Biochemist: What are the two sequences?

Structural biologist: The target is a DUF1344 domain-containing protein from Rhizobium, possibly just one domain of it: MITAAMLVLAPISAASAAQTSGTITAISKNADTITLSDGKTYSLPEGIEDTKLRVGDKVKLTYADKGGKAVISHVIPQK

The starting binder is an antibody Fv, numbered sequentially along each chain: VH: QVQLVETGGGLVQPGGSLRLSCEASEITISKYDMTWVRQAPGKGLEWVSLITRDGTTYLSDSLKGRFTVSRDNSKNTMNLEMNSLRAGDTAVYYCARLSFLGPGLIDVWGQGTTVTVSS VL: AIQLTQSPSSLSASVGDRVTITCQATHDILTPLNWYQQKPGKAPKLLIYDADNLHTGVPSRFSGSGFGTTFTFTISSLQPEDIATYFCHQSLENPQIFGPGTKVEIK

Structure prediction before any mutation:
């Protein structure tokens, strides 16, 4: 379980969000998941339509483990 | 075009209560995390609260016990209930949508509704 | 909580000038530092996110840079429509904090 906080919070915070960076190597046909260059697959939330993801994009992801899946909360473009 | 419209502002006496509503158009609010930000006259921006799409709430520490953020996805609204109002709560209150492009990142702002707390 | 300062608090420049605003944080915030423009009587508008990403539709004369505790916002060639107050914003952690703002005027 990843317990690292994405936010630096007061001592009692237990954020279960994690961060990773990589290049998108695959996007599922229904845009439900993306796979990064680390070989891991992450689930896209509904409503991600306000970002345009493409294979080859360099991104930083924030995600949390929900129901055994790594569910993305944010996708941040990298240069 | 995406729009957020705040209502419920007005003049209120100290100790009073108001309920602000934020209605979204051209987006389904249940897909987004939402936030309230306020701005006192002639002052900067102050974060008030955040509600995630799954209903988790965060509130500025100085406002806990007085303010409550909620959402009503069936009405496509976010609400801010404000109790025990003080002169220091006088501000324009903005509702705002958070972007997937970054944590806490605001990409759509409402036009604001004015709350005046005066004796 | 993380505090932000901005310098200068105000500035006056000519059309075409390069304008630079600095935001300082009391704690390392890595990169979630965002910049907003607020014109008089209007709601803020997102310009730059995560230190150096230009938001869609924002003119290329706007840019940002920085990491950690020091961040810079630049208008490469000031235009009349850039009269506004500019705010930095840390979104690494709650409570989120906005800088006090920098008012930009035309000479």
């Amino acid at each position: 379980m990843i317990t690292a906080a994405m936010l630096v919070l007061a001592p009692i915070s237990a954020a279960s969000a994690a961060q990773t960076s990589g290049t998108i190597t695959a996007i599922s046909k229904n845009a439900d998941t993306i796979t990064l260059s680390d070989g891991k697959t992450y689930s896209l939330p509904e409503g991600i339509e306000d970002t345009k993801l493409r294979v080859g994009d360099k991104v930083k992801l924030t995600y949390a483990d929900k129901g055994g899946k790594a569910v993305i909360s944010h996708v941040i473009p990298q240069k | 075009q995406v729009q957020l419209v705040e209502t419920g502002g007005g003049l209120v006496q100290p100790g009073g209560s108001l309920r602000l509503s934020c209605e979204a158009s051209e987006i389904t609010i249940s897909k987004y995390d939402m936030t309230w930000v306020r701005q006192a006259p002639g002052k900067g921006l102050e974060w008030v609260s955040l509600i995630t799409r799954d209903g988790t709430t965060y509130l500025s520490d100085s406002l806990k016990g007085r303010f409550t953020v909620s959402r009503d996805n069936s009405k496509n609204t976010m609400n801010l209930e404000m109790n025990s109002l003080r002169a220091g709560d006088t501000a324009v209150y903005y509702c705002a949508r958070l972007s997937f492009l970054g944590p806490g990142l605001i990409d759509v702002w409402g036009q604001g509704t004015t709350v005046t707390v005066s004796s | 909580a993380i505090q932000l300062t901005q310098s200068p608090s105000s500035l006056s420049a000519s059309v075409g000038d390069r304008v630079t605003i600095t935001c300082q944080a009391t704690h390392d915030i890595l990169t979630p530092l965002n910049w907003y423009q607020q014109k008089p009587g209007k709601a803020p508008k997102l310009l730059i996110y995560d230190a150096d990403n230009l938001h869609t539709g924002v003119p290329s004369r706007f840019s940002g840079s920085g990491f950690g505790t020091t961040f810079t916002f630049t208008i490469s060639s000031l235009q009349p429509e850039d009269i506004a107050t500019y705010f930095c914003h840390q979104s690494l952690e709650n409570p989120q904090i906005f800088g006090p703002g920098t008012k930009v005027e035309i000479k």

Every structure and outcome here is a model's prediction, plausible but not verified by measurement.

Biochemist: Where does the Fv sit?

Structural biologist: Across the target's strand around H74 to P77 and its loop around G47 and I48. In CDR-H3, VH F100 hydrogen bonds backbone to backbone with target V75. VL T31 and D50 engage target K60, while VL D52 and N53 hydrogen bond to target K79 and P77.

Biochemist: What does VH K31H/F100I do?

Structural biologist: VH K31, in CDR-H1, starts against target G47, and VH F100 against target I48. Predicted affinity increases, making this variant the incumbent. The pose shifts: VH H31 adds target E46, VH I100 adds target T51 and keeps the backbone bond, and VH Y32 engages target I48 and E49. VL T31 and D50 lose their bonds to target K60. Compact, branched isoleucine may fit better, but either substitution could be responsible.

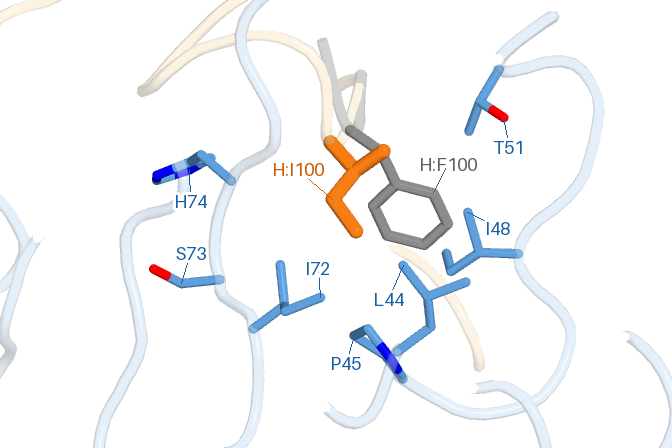
VH F100I near target I48 and T51, with the old side chain gray, the new one orange and target residues blue. Here and below, any dashes link polar atoms that lie close in one sampled model; the text goes by what most predictions agree on, which may be fewer bonds.

Biochemist: And VH L101P/G102F?

Structural biologist: In CDR-H3, L101 rests on target P77, and G102 grazes target H74 and I76. The variant scores far below the incumbent, with no reliable pose. Proline restricts the backbone and phenylalanine adds bulk, so either might disrupt the loop.

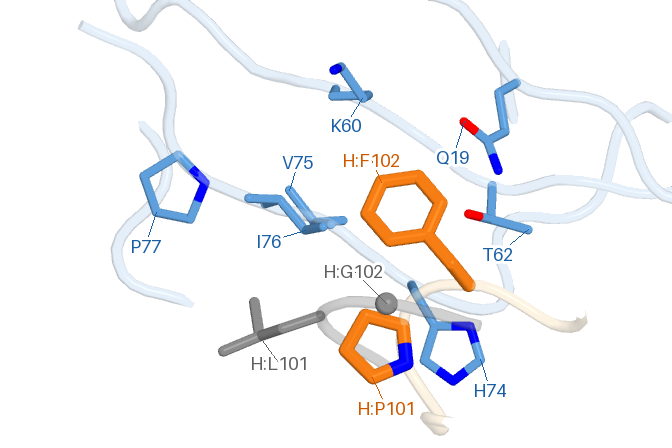
VH L101P/G102F beside target H74, V75, I76 and P77.

Biochemist: What about VH L101S alone?

Structural biologist: This replaces the same leucine against target P77. It is predicted to be highly damaging, and the Fv cannot be placed confidently. A small polar side chain probably cannot supply leucine's hydrophobic packing.

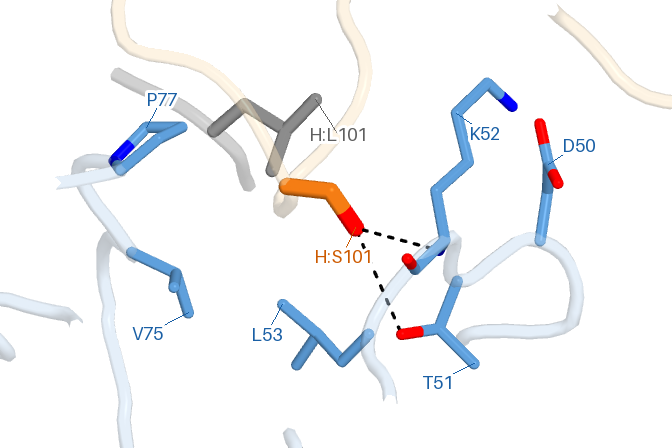
VH L101S near target T51, V75 and P77.

Biochemist: How does VL D50L fare?

Structural biologist: This CDR-L2 aspartate lies against target I76. Predicted affinity decreases. Leucine still touches that isoleucine, but the pose moves, separating VH P103 from target H74 and breaking the hydrogen bonds from VH Y32 to target E49 and VL D52 to target K79. Matching a hydrophobic neighbor apparently does not make up for that disturbance.

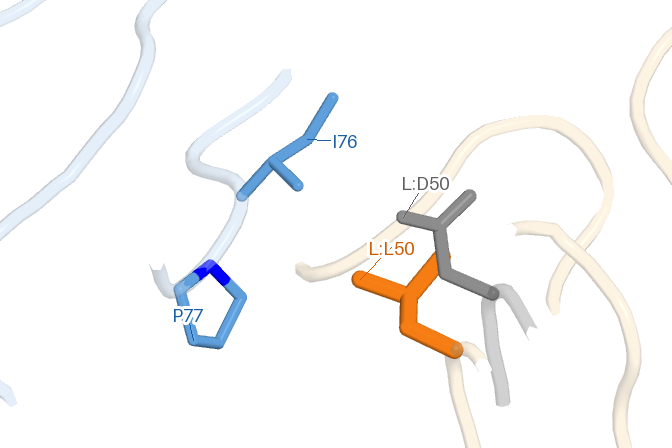
VL D50L beside target I76 and P77.

Biochemist: And VH P103K with VL D50Q/L92F?

Structural biologist: VH P103 sits against target H74 and VL D50 against target I76, while VL L92 has no consistent partner. The variant is predicted to bind much worse and has no dependable pose. Losing proline's rigidity might unsettle CDR-H3, but the substitutions cannot be separated.

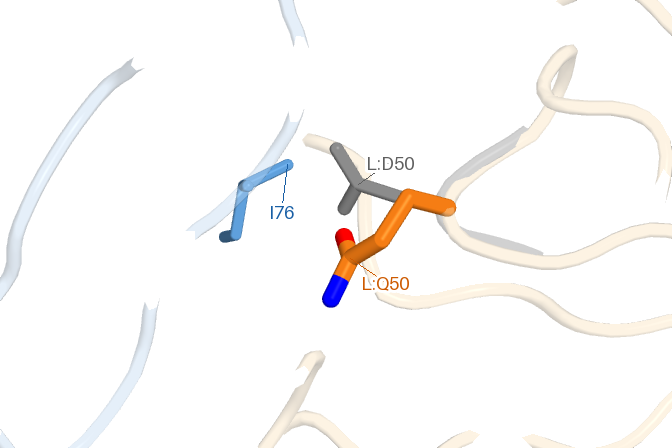
VL D50Q near target I76, with the variant laid onto the earlier design's pose.

Biochemist: What happens with VH Y58W?

Structural biologist: This CDR-H2 tyrosine has no lasting target contact. The substitution is predicted to be tolerated, scoring about level with the incumbent, which stays. Tryptophan finds no partner either. In a shifted pose, VH I100 gains packing on target V75 and VH Y32 loses its bond to target E49, perhaps an even trade.

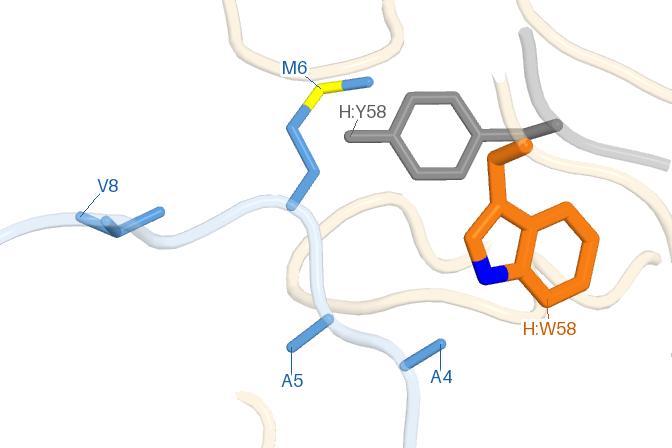
VH Y58W near target A5, M6 and V8.

Biochemist: And VL E93I?

Structural biologist: This CDR-L3 glutamate touches target V8 in the starting design, but nothing consistently in the incumbent. Predicted affinity is lower, and the pose becomes uncertain. The contacts do not explain why.

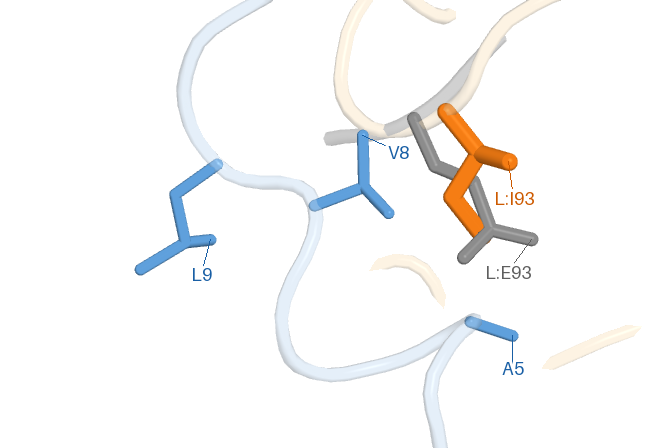
VL E93I near target A5, V8 and L9.

Biochemist: What about VL D52N?

Structural biologist: The aspartate, in CDR-L2, meets target K79 through packing, a backbone hydrogen bond and a salt bridge. Predicted affinity is essentially unchanged, and the incumbent stays. Asparagine loses only the salt bridge, suggesting that the charge contributes little.

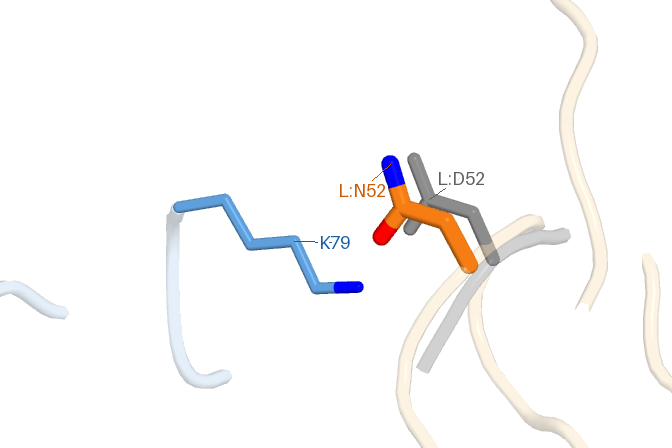
VL D52N beside target K79.

Biochemist: And VH Y58R?

Structural biologist: Again the tyrosine has no regular partner. This variant scores below the incumbent. Arginine gains no contact, and VL D52 loses its backbone bond to target K79. The position may prefer an aromatic ring, though the effect looks indirect.

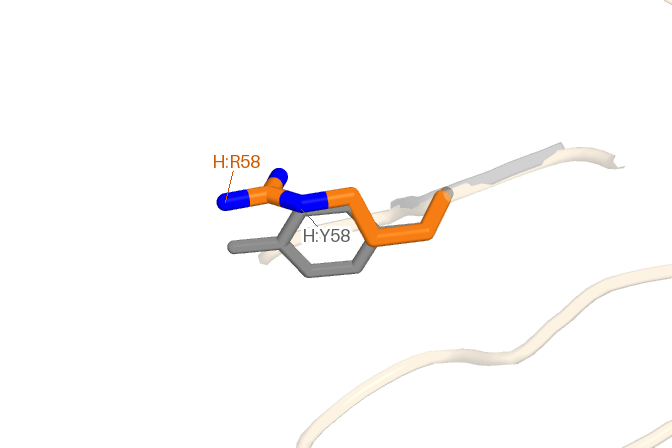
VH Y58R, with the old binder laid onto the new pose and no target residue close enough to draw.

Biochemist: What does VH Y58H/I100L give?

Structural biologist: VH Y58 is free of the target, whereas VH I100 packs against target I48 and T51 and bonds to the target V75 backbone. Predicted affinity decreases sharply, leaving no trustworthy pose. Leucine branches differently and may fit poorly, but the histidine could also be responsible.

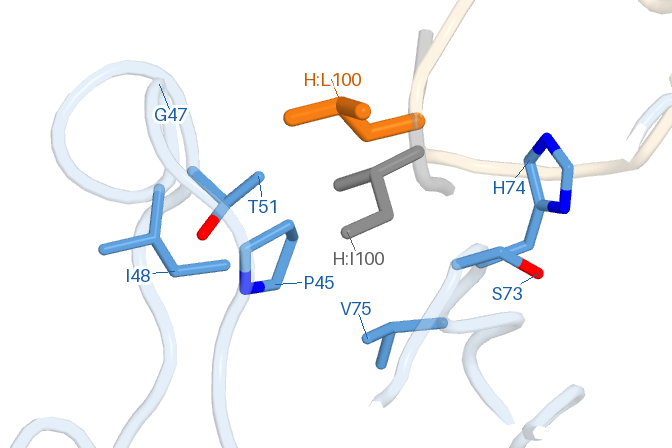
VH I100L among target I48, T51 and V75.

Biochemist: And VH Y32H/D33E/Y58W?

Structural biologist: In CDR-H1, Y32 touches target I48 and bonds to the target E49 backbone; VH D33 and Y58 have no stable contacts. The combination is predicted to be advantageous and becomes the incumbent. After a pose shift, VH H32 only brushes target G47 and I48, VH E33 hydrogen bonds to target H74, and VH I100 adds target V75. VH W58 still has no partner. Glutamate's extra reach plausibly helps, though no variant isolates it.

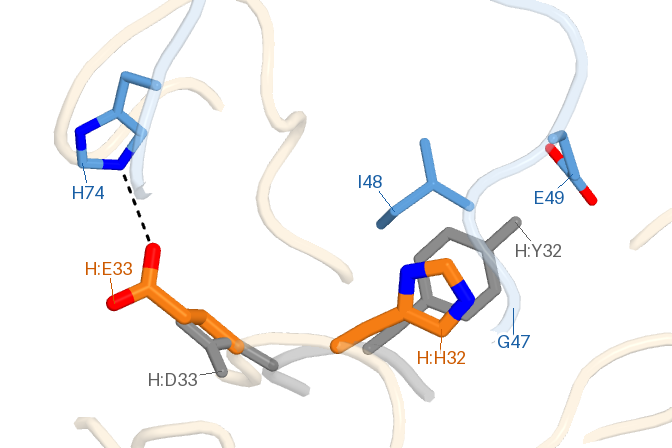
VH Y32H/D33E near target G47, I48, E49 and H74.

Biochemist: What about VL P32Y?

Structural biologist: This CDR-L1 proline makes no persistent contact. The variant is predicted to bind better and takes over as incumbent. The tyrosine hydrogen bonds to target K60, and as the pose adjusts, VL D50 bonds to target Q78 and VL D52 packs against target K79. The longer side chain probably bridges a gap that proline cannot.

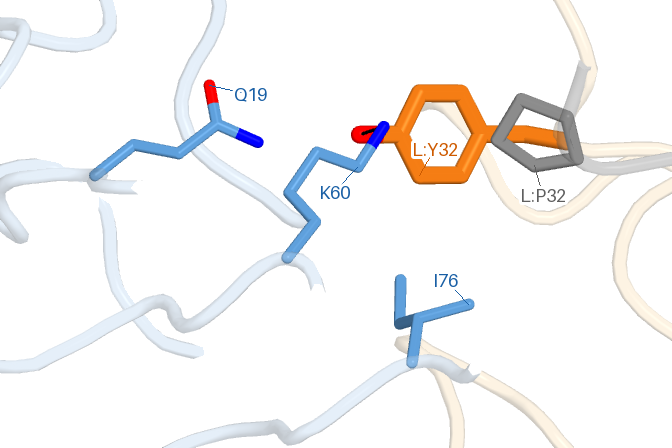
VL P32Y near target Q19, K60 and I76.

Biochemist: And VL Y32F?

Structural biologist: That removes only the hydroxyl from the tyrosine bonded to target K60. Predicted affinity is far lower, with no convincing pose. The ring seems to be useful only when it also offers the lysine a polar partner.

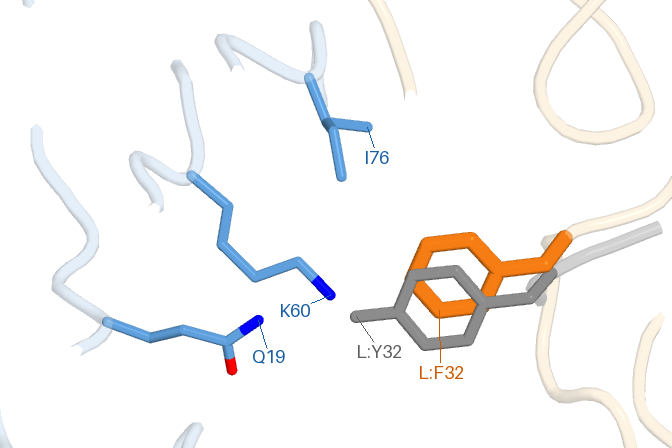
VL Y32F near target Q19, K60 and I76.

Biochemist: How about VL L30E?

Structural biologist: This CDR-L1 leucine has no steady hold on the target. The variant scores above the incumbent and replaces it. Glutamate makes no regular contact either, so the contacts leave the gain unexplained.

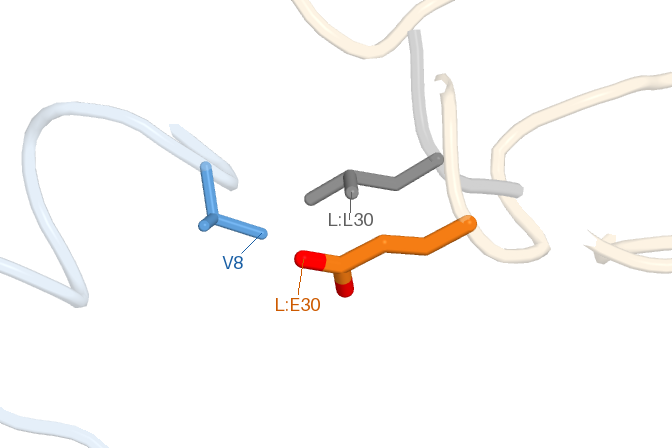
VL L30E near target V8.

Biochemist: And VH S99F/G102S?

Structural biologist: Both CDR-H3 residues skim target H74, and VH G102 also skims target I76. The pair is predicted to be severely damaging, and no pose is well defined. There may be little room beside the strand, although both variants enlarging VH G102 carry another substitution.

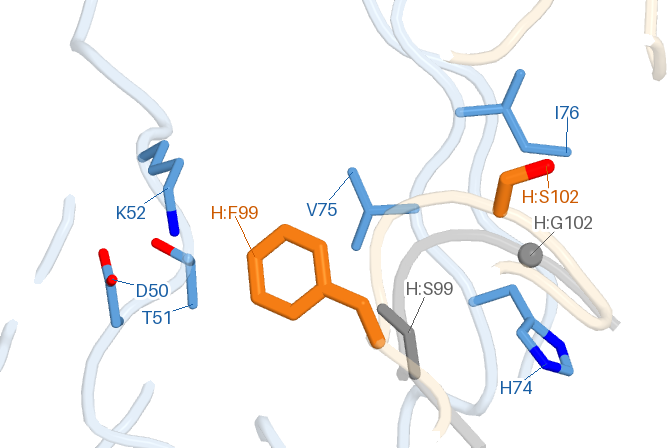
VH S99F/G102S near target H74, V75 and I76.

Biochemist: What about VH H31Q/W58Y with VL Y49W?

Structural biologist: VH H31 contacts target E46 and G47, and framework VL Y49 contacts target P77. In this incumbent, VH W58 packs on target P11 and bonds to its backbone. The variant is predicted to bind far worse. VH Q31 keeps only target E46, VH Y58 merely brushes target I12, and VL W49 retains target P77.

The shifted pose bonds VH G102 to the target V75 backbone and brings VH P103 and VL Y32 against target I76. However, VH I100 loses its packing on target V75, and VL D50 loses target I76 and Q78. The losses presumably dominate, with no single substitution identifiable as the cause.

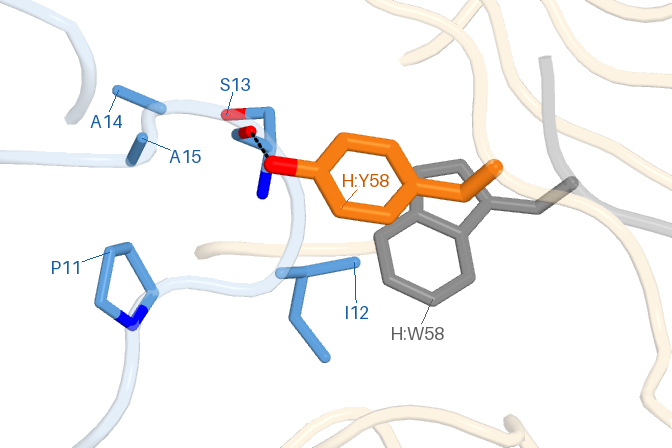
VH W58Y near target P11, I12 and S13.

Biochemist: Which design is best overall?

Structural biologist: The one carrying VH K31H/Y32H/D33E/Y58W/F100I and VL L30E/P32Y. Its predicted affinity is far higher than the start's, and its modelled interface is confident: VH: QVQLVETGGGLVQPGGSLRLSCEASEITISHHEMTWVRQAPGKGLEWVSLITRDGTTWLSDSLKGRFTVSRDNSKNTMNLEMNSLRAGDTAVYYCARLSILGPGLIDVWGQGTTVTVSS VL: AIQLTQSPSSLSASVGDRVTITCQATHDIETYLNWYQQKPGKAPKLLIYDADNLHTGVPSRFSGSGFGTTFTFTISSLQPEDIATYFCHQSLENPQIFGPGTKVEIK

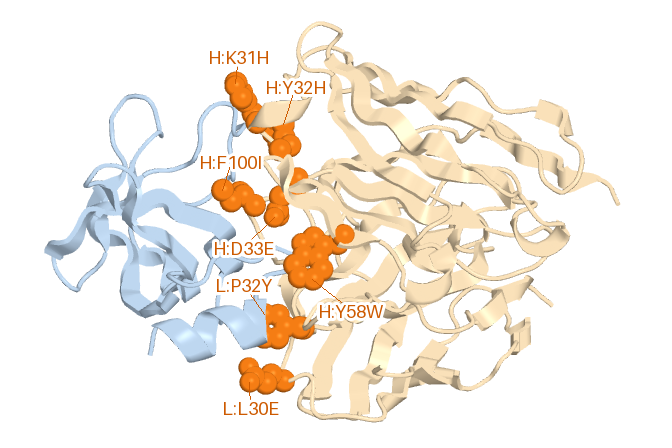
The final complex, with the target pale blue, the binder pale orange and side chains that differ from the start as orange spheres.

Biochemist: So what does this target want from a binder?

Structural biologist: The predictions favor a hydrophobic CDR-H3 core. VH I100 nestles among target P45, I48, I72, S73 and V75, bonding to the last one's backbone. Leucine is favored at VH 101, and VH P103 covers target L9 and H74.

Around that core they favor polar partners with the right reach, most clearly the VL Y32 hydroxyl for target K60. VH E33 meets target H74, VH R97 forms a salt bridge with target E49, and VL D50 meets target Q78, while VL 52 accepts aspartate or asparagine. The rings of VH H31, VH W58 and VL Y49 rest on target G47, P11 and P77, respectively. Glutamate is favored at VL 30 and 93 without a clear structural reason.

The predictions argue against serine at VH 101, arginine at VH 58, phenylalanine at VL 32 and leucine at VL 50. Less certainly, they also discourage added bulk at VH 99 and 102.